# Fitting a nanobody to the helices and strand of a bacterial toxin

The surface this nanobody covers, on a toxin from Alphaproteobacteria, is made of two helices and a neighboring strand. It has acidic side chains on the first helix, arginines on the second, and a hydrophobic patch of phenylalanines and aliphatic residues. All structures and binding outcomes here are computed predictions, and none comes from an experiment.

Target sequence: MIEIRFSNAAENDLAQIDTYSVSTFGNAVAADYMGGFTGAFRKLRDFPEAGRAMPALGRGIRYLSYRQHGIVYQFTGDDLLIVRIIHHAMDARRAVKQVKP

Starting nanobody: QVQLQESGGGLVQAGGSLRLSCTTSGFTSGIFAISWFRQAPGEEREFVGAISLSRGTTDYADSVKGRFTISRDNAKNTFYLQMNSLKTEDTAVYYCAKGLPWGEARDPEYALYWGQGTQVTVSS

Modelled complex:
């Protein structure tokens, strides 16, 4: 089974999204939205090539959309690394550059 | 290499106690939850309990509530399942799992990582 790992930046992204969602929409709505990330990560573990390939951002970089966000991850060999979690309006190239160009 | 490893299983008499350990291979970030599941032969994995690191809360299956307690060490790299007042129906392979707290922690499908399992056998 492929093991998913999270960059420090991606962990911080998730924490910030959770904080924003709770403060803006309340615990119930935030829990539902954030719970969908767990489902998306499980999908990537089972189908690591489900995301769109984005080779311009780096070797093995892929992008999976989830509601208002996108999951930028790297899949090479049997390694799956969640690189960033970005809002759809954010420049993916700039976000990846901050962790791994 | 496995990220989670259970230990501390064994044979114990009914009414006895046993403490299981779940050791992570590295620091577990506060955004994760640690859950315990168990599986008897021919059964599906059954939720036992979970601890949410970000929310500081615990949750237990009704069948173990009041008898089992989840805790963690100060280094946050080892989690314990203290099992008291053990019954023969507690006999199972016990697994620790790591996932995000925002999904359904009781659902094994939301776990991202699993340990290898440790056998607990409760004799009458």

Residues are numbered sequentially along each chain, without an antibody numbering scheme. At the start, the binder's CDR1 loop meets target Phe6 and Glu11, CDR2 reaches target Asp18, and CDR3 spans both helices and the strand. Each round edits the parent sequence, meaning the best design so far, and is compared with it.

## CDR1 and CDR3 across the two helices

Round 1 combines Ser29→Tyr, Ala33→Tyr and Glu109→Asp, and predicted binding to the target drops. In the parent, CDR1's Ser29 hydrogen-bonds to target Glu11, CDR3's Glu109 has a backbone hydrogen bond to target Arg42, and binder Ala33 makes no consistent contact. The variant cannot be placed reliably on the toxin, so the cause stays unclear.

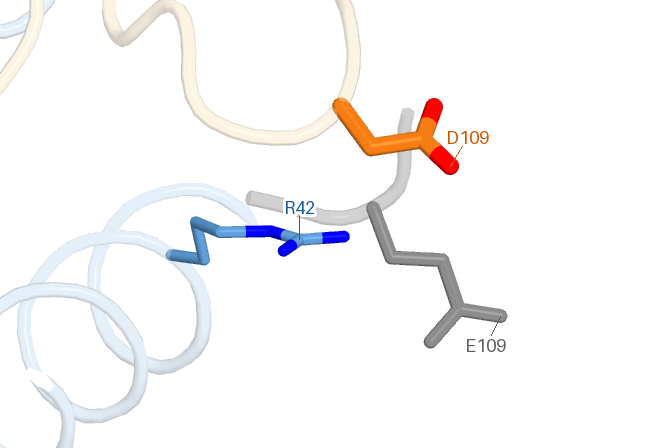
Glu109→Asp beside target Arg42, with the old side chain in gray, the new one in orange and the target residue in blue. The close-ups each come from a single predicted structure, whose polar contacts are dashed; the text goes by what most predictions agree on, which may be fewer bonds.

With Trp102→Asn and Leu112→Phe in round 2, the modelled association seems to hold. CDR3's Trp102 lies against target Leu14, Asp18 and Met34, whereas the smaller Asn102 rests on target Gly35. Binder Phe112 keeps leucine's contacts with target Phe6 and Phe41 and adds Thr38, but loses a backbone hydrogen bond to Arg45. Gains and losses may cancel as the binder shifts, and the parent sequence stays.

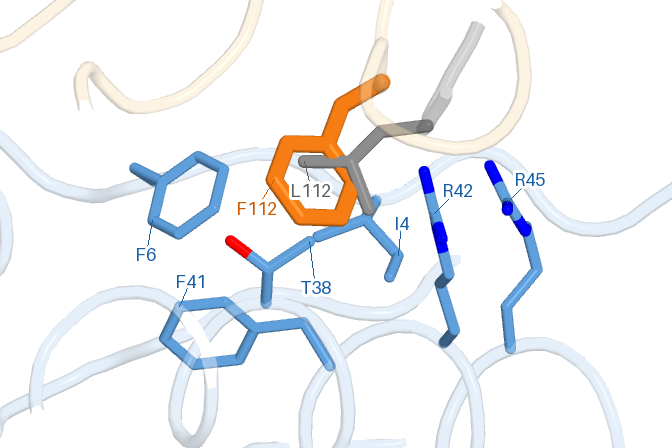
Leu112→Phe among target Phe6, Thr38, Phe41 and Arg45.

In round 3, Trp102→Leu and Leu112→Val are predicted to weaken binding. No dependable arrangement emerges for the complex. Both CDR3 side chains shrink, and leucine cannot supply tryptophan's hydrogen bond to target Asp18, so the loop may be giving up contact without getting anything in return.

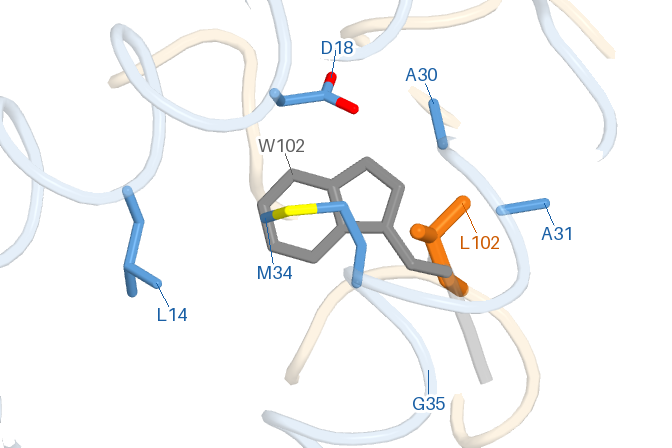
Trp102→Leu near target Leu14, Asp18 and Met34.

With Ile31→Ser, Glu104→His and Glu109→Asp introduced in round 4, computed affinity holds steady. The binder shifts, moving its position 31 from target Glu11 to Asp18. In CDR3, His104 grazes target Gly35 and Asp109 keeps the backbone bond to target Arg42. Binder Phe27 takes over from Phe32 against target Phe6, while binder Leu100 leaves target Phe41. The exchange looks roughly even and is not kept.

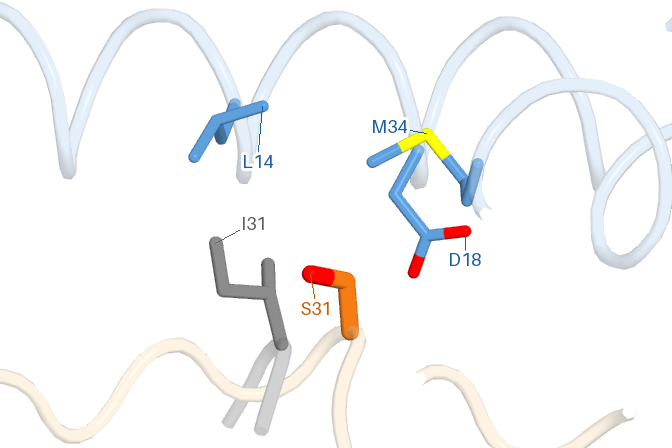
Ile31→Ser with target Leu14, Asp18 and Met34, the old binder overlaid on the new pose.

With Ile31→Gln and Tyr110→Ser in place for round 5, predicted binding falls. The parent sets CDR1's Ile31 against target Glu11 and CDR3's Tyr110 against target Thr38. A polar amide and a small hydroxyl offer less nonpolar surface, which could matter, but the variant's position is too uncertain to tell.

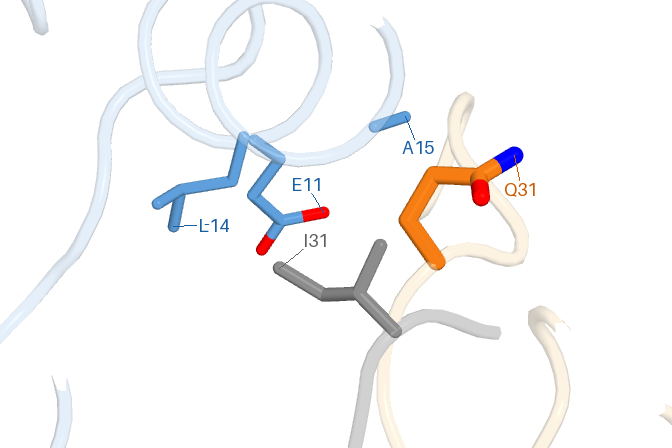
Ile31→Gln beside target Glu11, Leu14 and Ala15.

Round 6 brings Phe32→Tyr, Trp102→Gly and Tyr110→Asp, and predicted binding to the target rises sharply. The binder resettles, and its residue 32 leaves target Phe6 to lie against Glu11 and hydrogen-bond with it, a role that suits tyrosine's hydroxyl. Binder Gly102 forms a backbone-to-backbone hydrogen bond with target Gly35, probably because two residues without side chains can approach closely. Binder Asp110 trades tyrosine's packing on target Thr38 for salt bridges to Arg42 and Arg45.

Some earlier hydrogen bonds disappear, including that of binder Ser29 to target Glu11, but binder Leu100 and Pro101 now reach target Phe6. No single edit can take the credit, and all three enter the parent sequence.

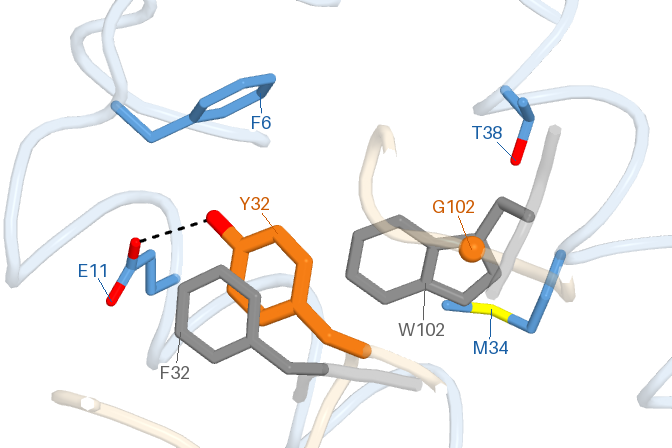
Trp102→Gly and Phe32→Tyr with target Phe6, Glu11, Met34 and Thr38, the old binder overlaid on the new pose.

## The acidic helix and the hydrophobic patch

With Ser29→Asn, Arg55→Phe and Leu112→Val in round 7, the modelled association seems to deteriorate badly. CDR2's Arg55 forms a salt bridge with target Asp18, which phenylalanine cannot do. Binder Ser29 now has no lasting contact and Leu112 only brushes the toxin, so the missing charge is the likeliest cause, though there is no trustworthy structure to check.

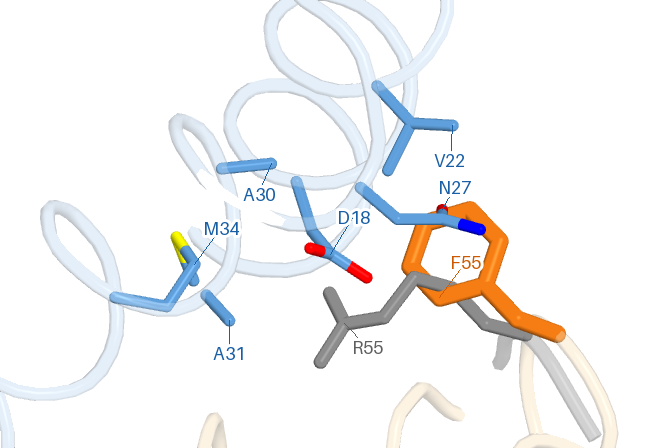
Arg55→Phe near target Asp18, Val22 and Asn27, the variant overlaid on the earlier pose.

In round 8, Ile31→Ala, Thr57→Asn and Gly102→Leu are predicted to weaken binding greatly. The complex is poorly defined, leaving only the parent's contacts as clues. Alanine would cover less of target Leu14 and Ala15 than binder Ile31 does, and leucine may crowd the close approach to target Gly35. CDR2's Thr57 has no regular partner to lose.

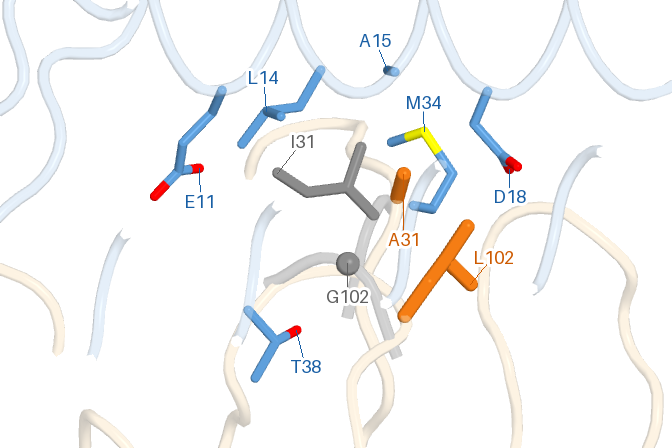
Ile31→Ala and Gly102→Leu with target Leu14, Ala15, Met34 and Thr38.

With Ser29→His, Leu100→Gln and Pro101→Met introduced in round 9, computed affinity falls steeply. In the parent's CDR3, Leu100 sits against target Ile4, Phe6, Thr38 and Arg42, and Pro101 against target Phe6, Leu14 and Phe41. Glutamine brings a polar group to this largely oily patch, and methionine removes proline's restraint on the backbone. Either could explain why the variant finds no clear placement.

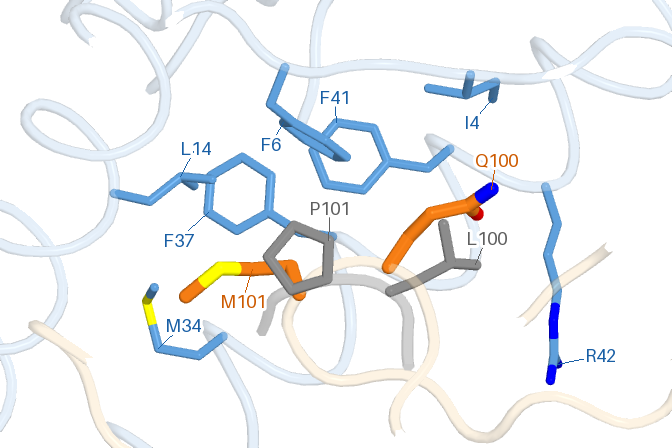
Leu100→Gln and Pro101→Met among target Ile4, Phe6, Leu14 and Phe41.

With Thr28→His and Ser54→His in place for round 10, predicted binding stays level. CDR1 loses Thr28's hydrogen bond to target Glu11, while CDR2's His54 preserves serine's hydrogen bond to target Asp18 and adds packing there. Binder Asp110 also loses its salt bridge to target Arg45. The lost contacts may be dispensable or offset by the new packing, and the parent sequence is unchanged.

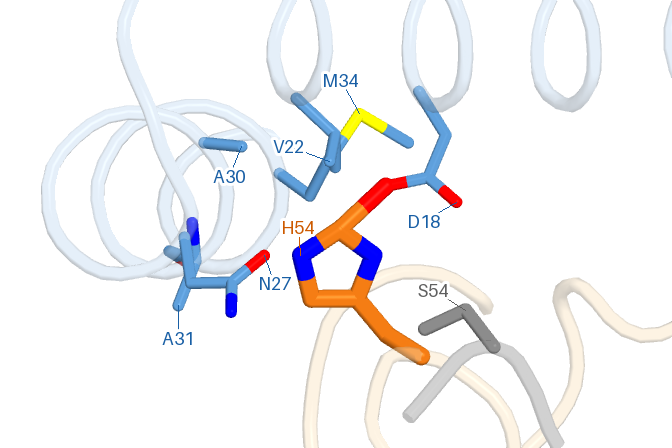
Ser54→His near target Asp18, Val22 and Met34, the old binder overlaid on the new pose.

Round 11 tries Ile31→Lys, Gly102→Thr and Leu112→Phe, and predicted binding to the target drops heavily. Binder Lys31 only skims target Ala15, where isoleucine covered both Leu14 and Ala15. Binder Thr102 ends up on target Ala15 too, without the backbone bond to Gly35, and binder Tyr32 loses target Glu11. The new Phe112 spreads over target Ile4, Phe6, Phe41 and Arg45, but that apparently cannot make up for the displaced loops.

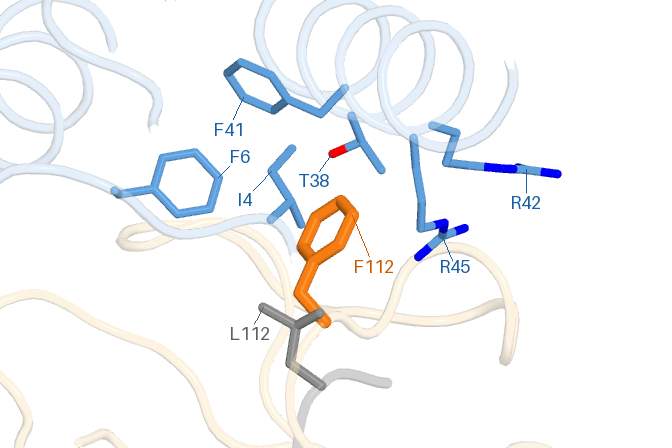
Leu112→Phe among target Ile4, Phe6, Phe41 and Arg45.

With Tyr32→Arg and Glu109→Asp in round 12, the modelled association seems to deteriorate severely. Arginine might look like a natural partner for target Glu11, yet in the shifted complex it makes only glancing contact with target Ala15 and Thr19. Binder Asp109 loses the backbone bond that Glu109 makes to target Arg45, and binder Ile31 comes off target Leu14 and Ala15. Opposite charge alone appears a poor substitute for tyrosine's fit, though the two edits are not separated.

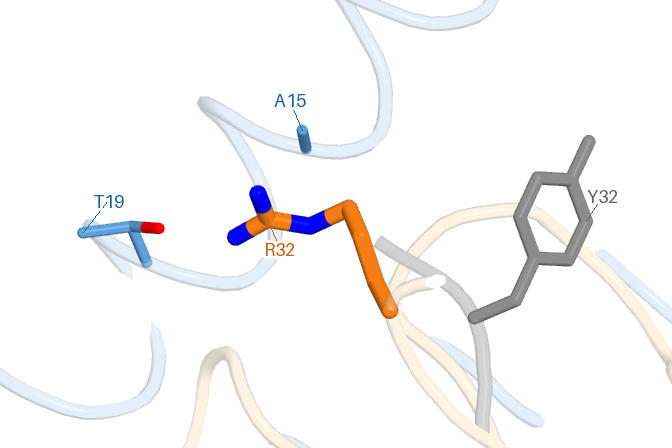
Tyr32→Arg with target Ala15 and Thr19, the old binder overlaid on the new pose.

## CDR3 along the arginine-bearing helix

In round 13, Thr57→His and Asp110→Glu are predicted to strengthen binding. Neither residue at CDR2 position 57 engages the toxin consistently. Binder Glu110 keeps the salt bridge to target Arg42 but not to Arg45, and binder Asp107 and Glu109 now pair with Arg42 as well. Glutamate's extra methylene may let this acidic stretch gather around the arginine. Both edits join the parent sequence.

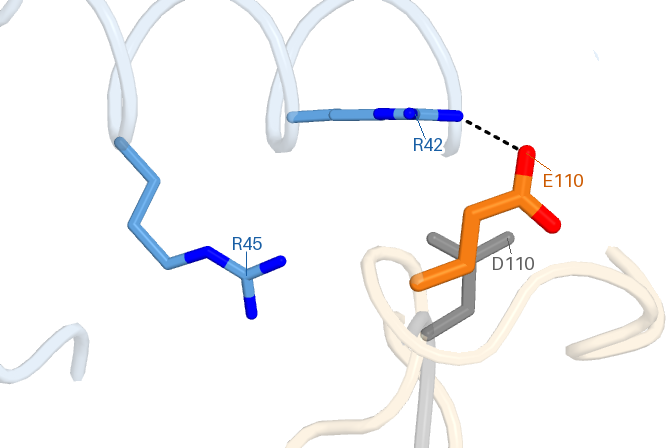
Asp110→Glu beside target Arg42 and Arg45.

With Tyr32→Trp and Gly102→Ala introduced in round 14, computed affinity falls a long way. The binder moves, and its Trp32 lies on target Ala15 without tyrosine's hydrogen bond to Glu11. Binder Ala102 sits against target Asp18 instead of bonding to Gly35, and binder Pro101 leaves target Phe6. Both edits look conservative, but added bulk at either site may be enough to unseat the loops.

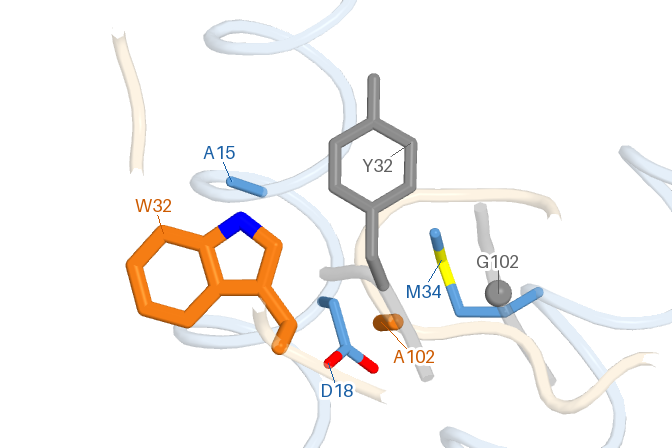
Gly102→Ala and Tyr32→Trp with target Ala15, Asp18 and Met34, the old binder overlaid on the new pose.

With Leu100→Arg and Gly102→Lys in place for round 15, predicted binding falls sharply. Binder Leu100 nestles among target Ile4, Phe6, Phe41 and Arg42, so arginine would put a positive charge among hydrophobic groups and beside another arginine. Lysine would need room where glycine meets target Gly35. Both ideas are inferred from the parent, since the variant has no convincing bound position.

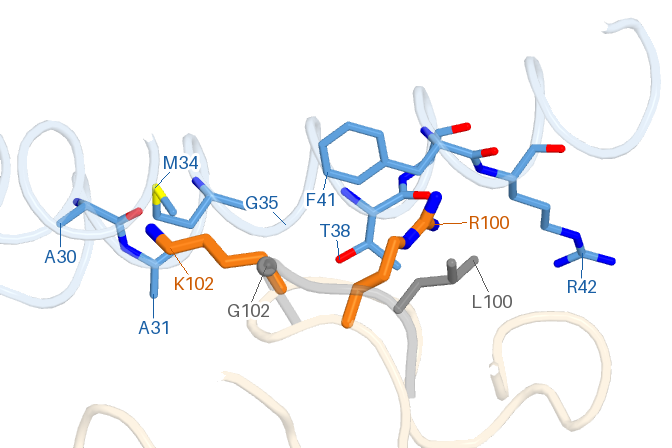
Leu100→Arg and Gly102→Lys near target Met34, Gly35, Phe41 and Arg42, the variant overlaid on the earlier pose.

Round 16 pairs His57→Thr with Ala111→Ile, and predicted binding to the target rises. The restored Thr57 in CDR2 still has no stable partner, and CDR3's Ile111 makes the same backbone hydrogen bond to target Arg45 as alanine. Next door, binder Leu112 gains packing against target Ile4. The branched isoleucine might steady the loop, although the contacts explain little of the gain. Both edits are carried forward.

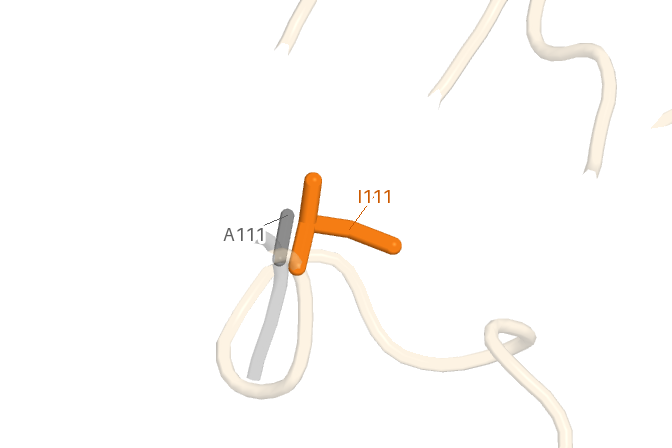
Ala111→Ile, with no target residue close enough to be drawn.

With Gly102→Glu and Leu112→Ser in round 17, the modelled association seems to deteriorate greatly. In this parent, binder Gly102 lightly touches target Met34, Gly35 and Thr38, while binder Leu112 covers target Ile4 and Phe6. Glutamate may crowd the helix, and serine would leave the strand's hydrophobic side chains less covered. The variant's own contacts are too uncertain to read, and the parent sequence stands.

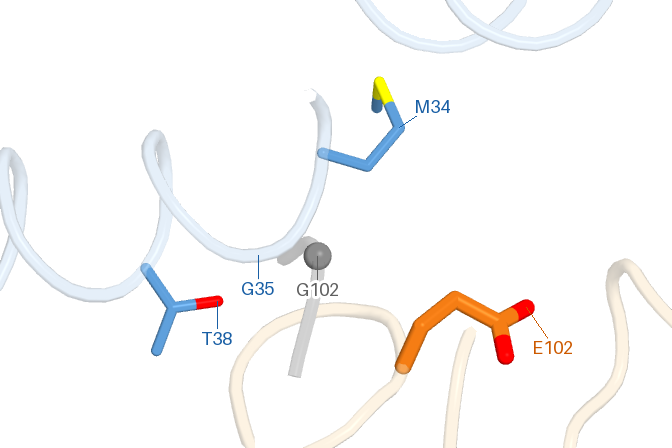
Gly102→Glu beside target Met34, Gly35 and Thr38, the variant overlaid on the earlier pose.

## The interface as a whole

The best design is the one from round 16. It differs from the start by Phe32→Tyr, Trp102→Gly, Tyr110→Glu and Ala111→Ile, and is predicted to bind far better, with a confidently modelled interface.

Its sequence: QVQLQESGGGLVQAGGSLRLSCTTSGFTSGIYAISWFRQAPGEEREFVGAISLSRGTTDYADSVKGRFTISRDNAKNTFYLQMNSLKTEDTAVYYCAKGLPGGEARDPEEILYWGQGTQVTVSS

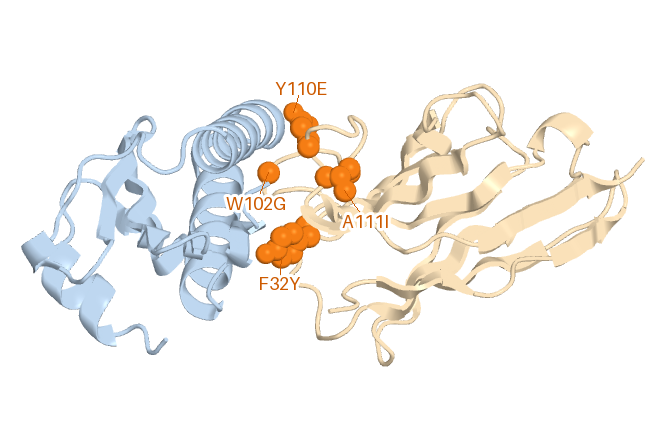
The whole final complex, with the target in pale blue, the binder in pale orange and the side chains that differ from the start as orange spheres.

The predictions favor a hydrophobic center in CDR3, with Leu100, Pro101 and Leu112 covering target Ile4, Phe6, Leu14 and Phe41. Next to it they favor glycine at binder position 102, which probably lets the loop lie close to the helix, where the backbones of binder Pro101 and Gly103 hydrogen-bond to target Thr38.

Around that center, they favor partners for the toxin's charged groups. On the acidic helix, binder Tyr32 hydrogen-bonds to target Glu11 and binder Arg55 pairs with target Asp18, while binder Ile31 covers target Leu14 and Ala15 between them. On the other helix, binder Glu109 and Glu110 pair with target Arg42, and the backbones of binder Glu109 and Ile111 hold target Arg45.

The predictions argue against polar or charged residues at binder position 100, smaller ones at 112, replacing Tyr32 with arginine or tryptophan, and removing the charge at 55. Once binder Gly102 is present, every variant that gives it a side chain is predicted to bind far worse, even with alanine. Because the edits always come in groups, each of these preferences is an inference from the series, strongest where it recurs with different companion edits.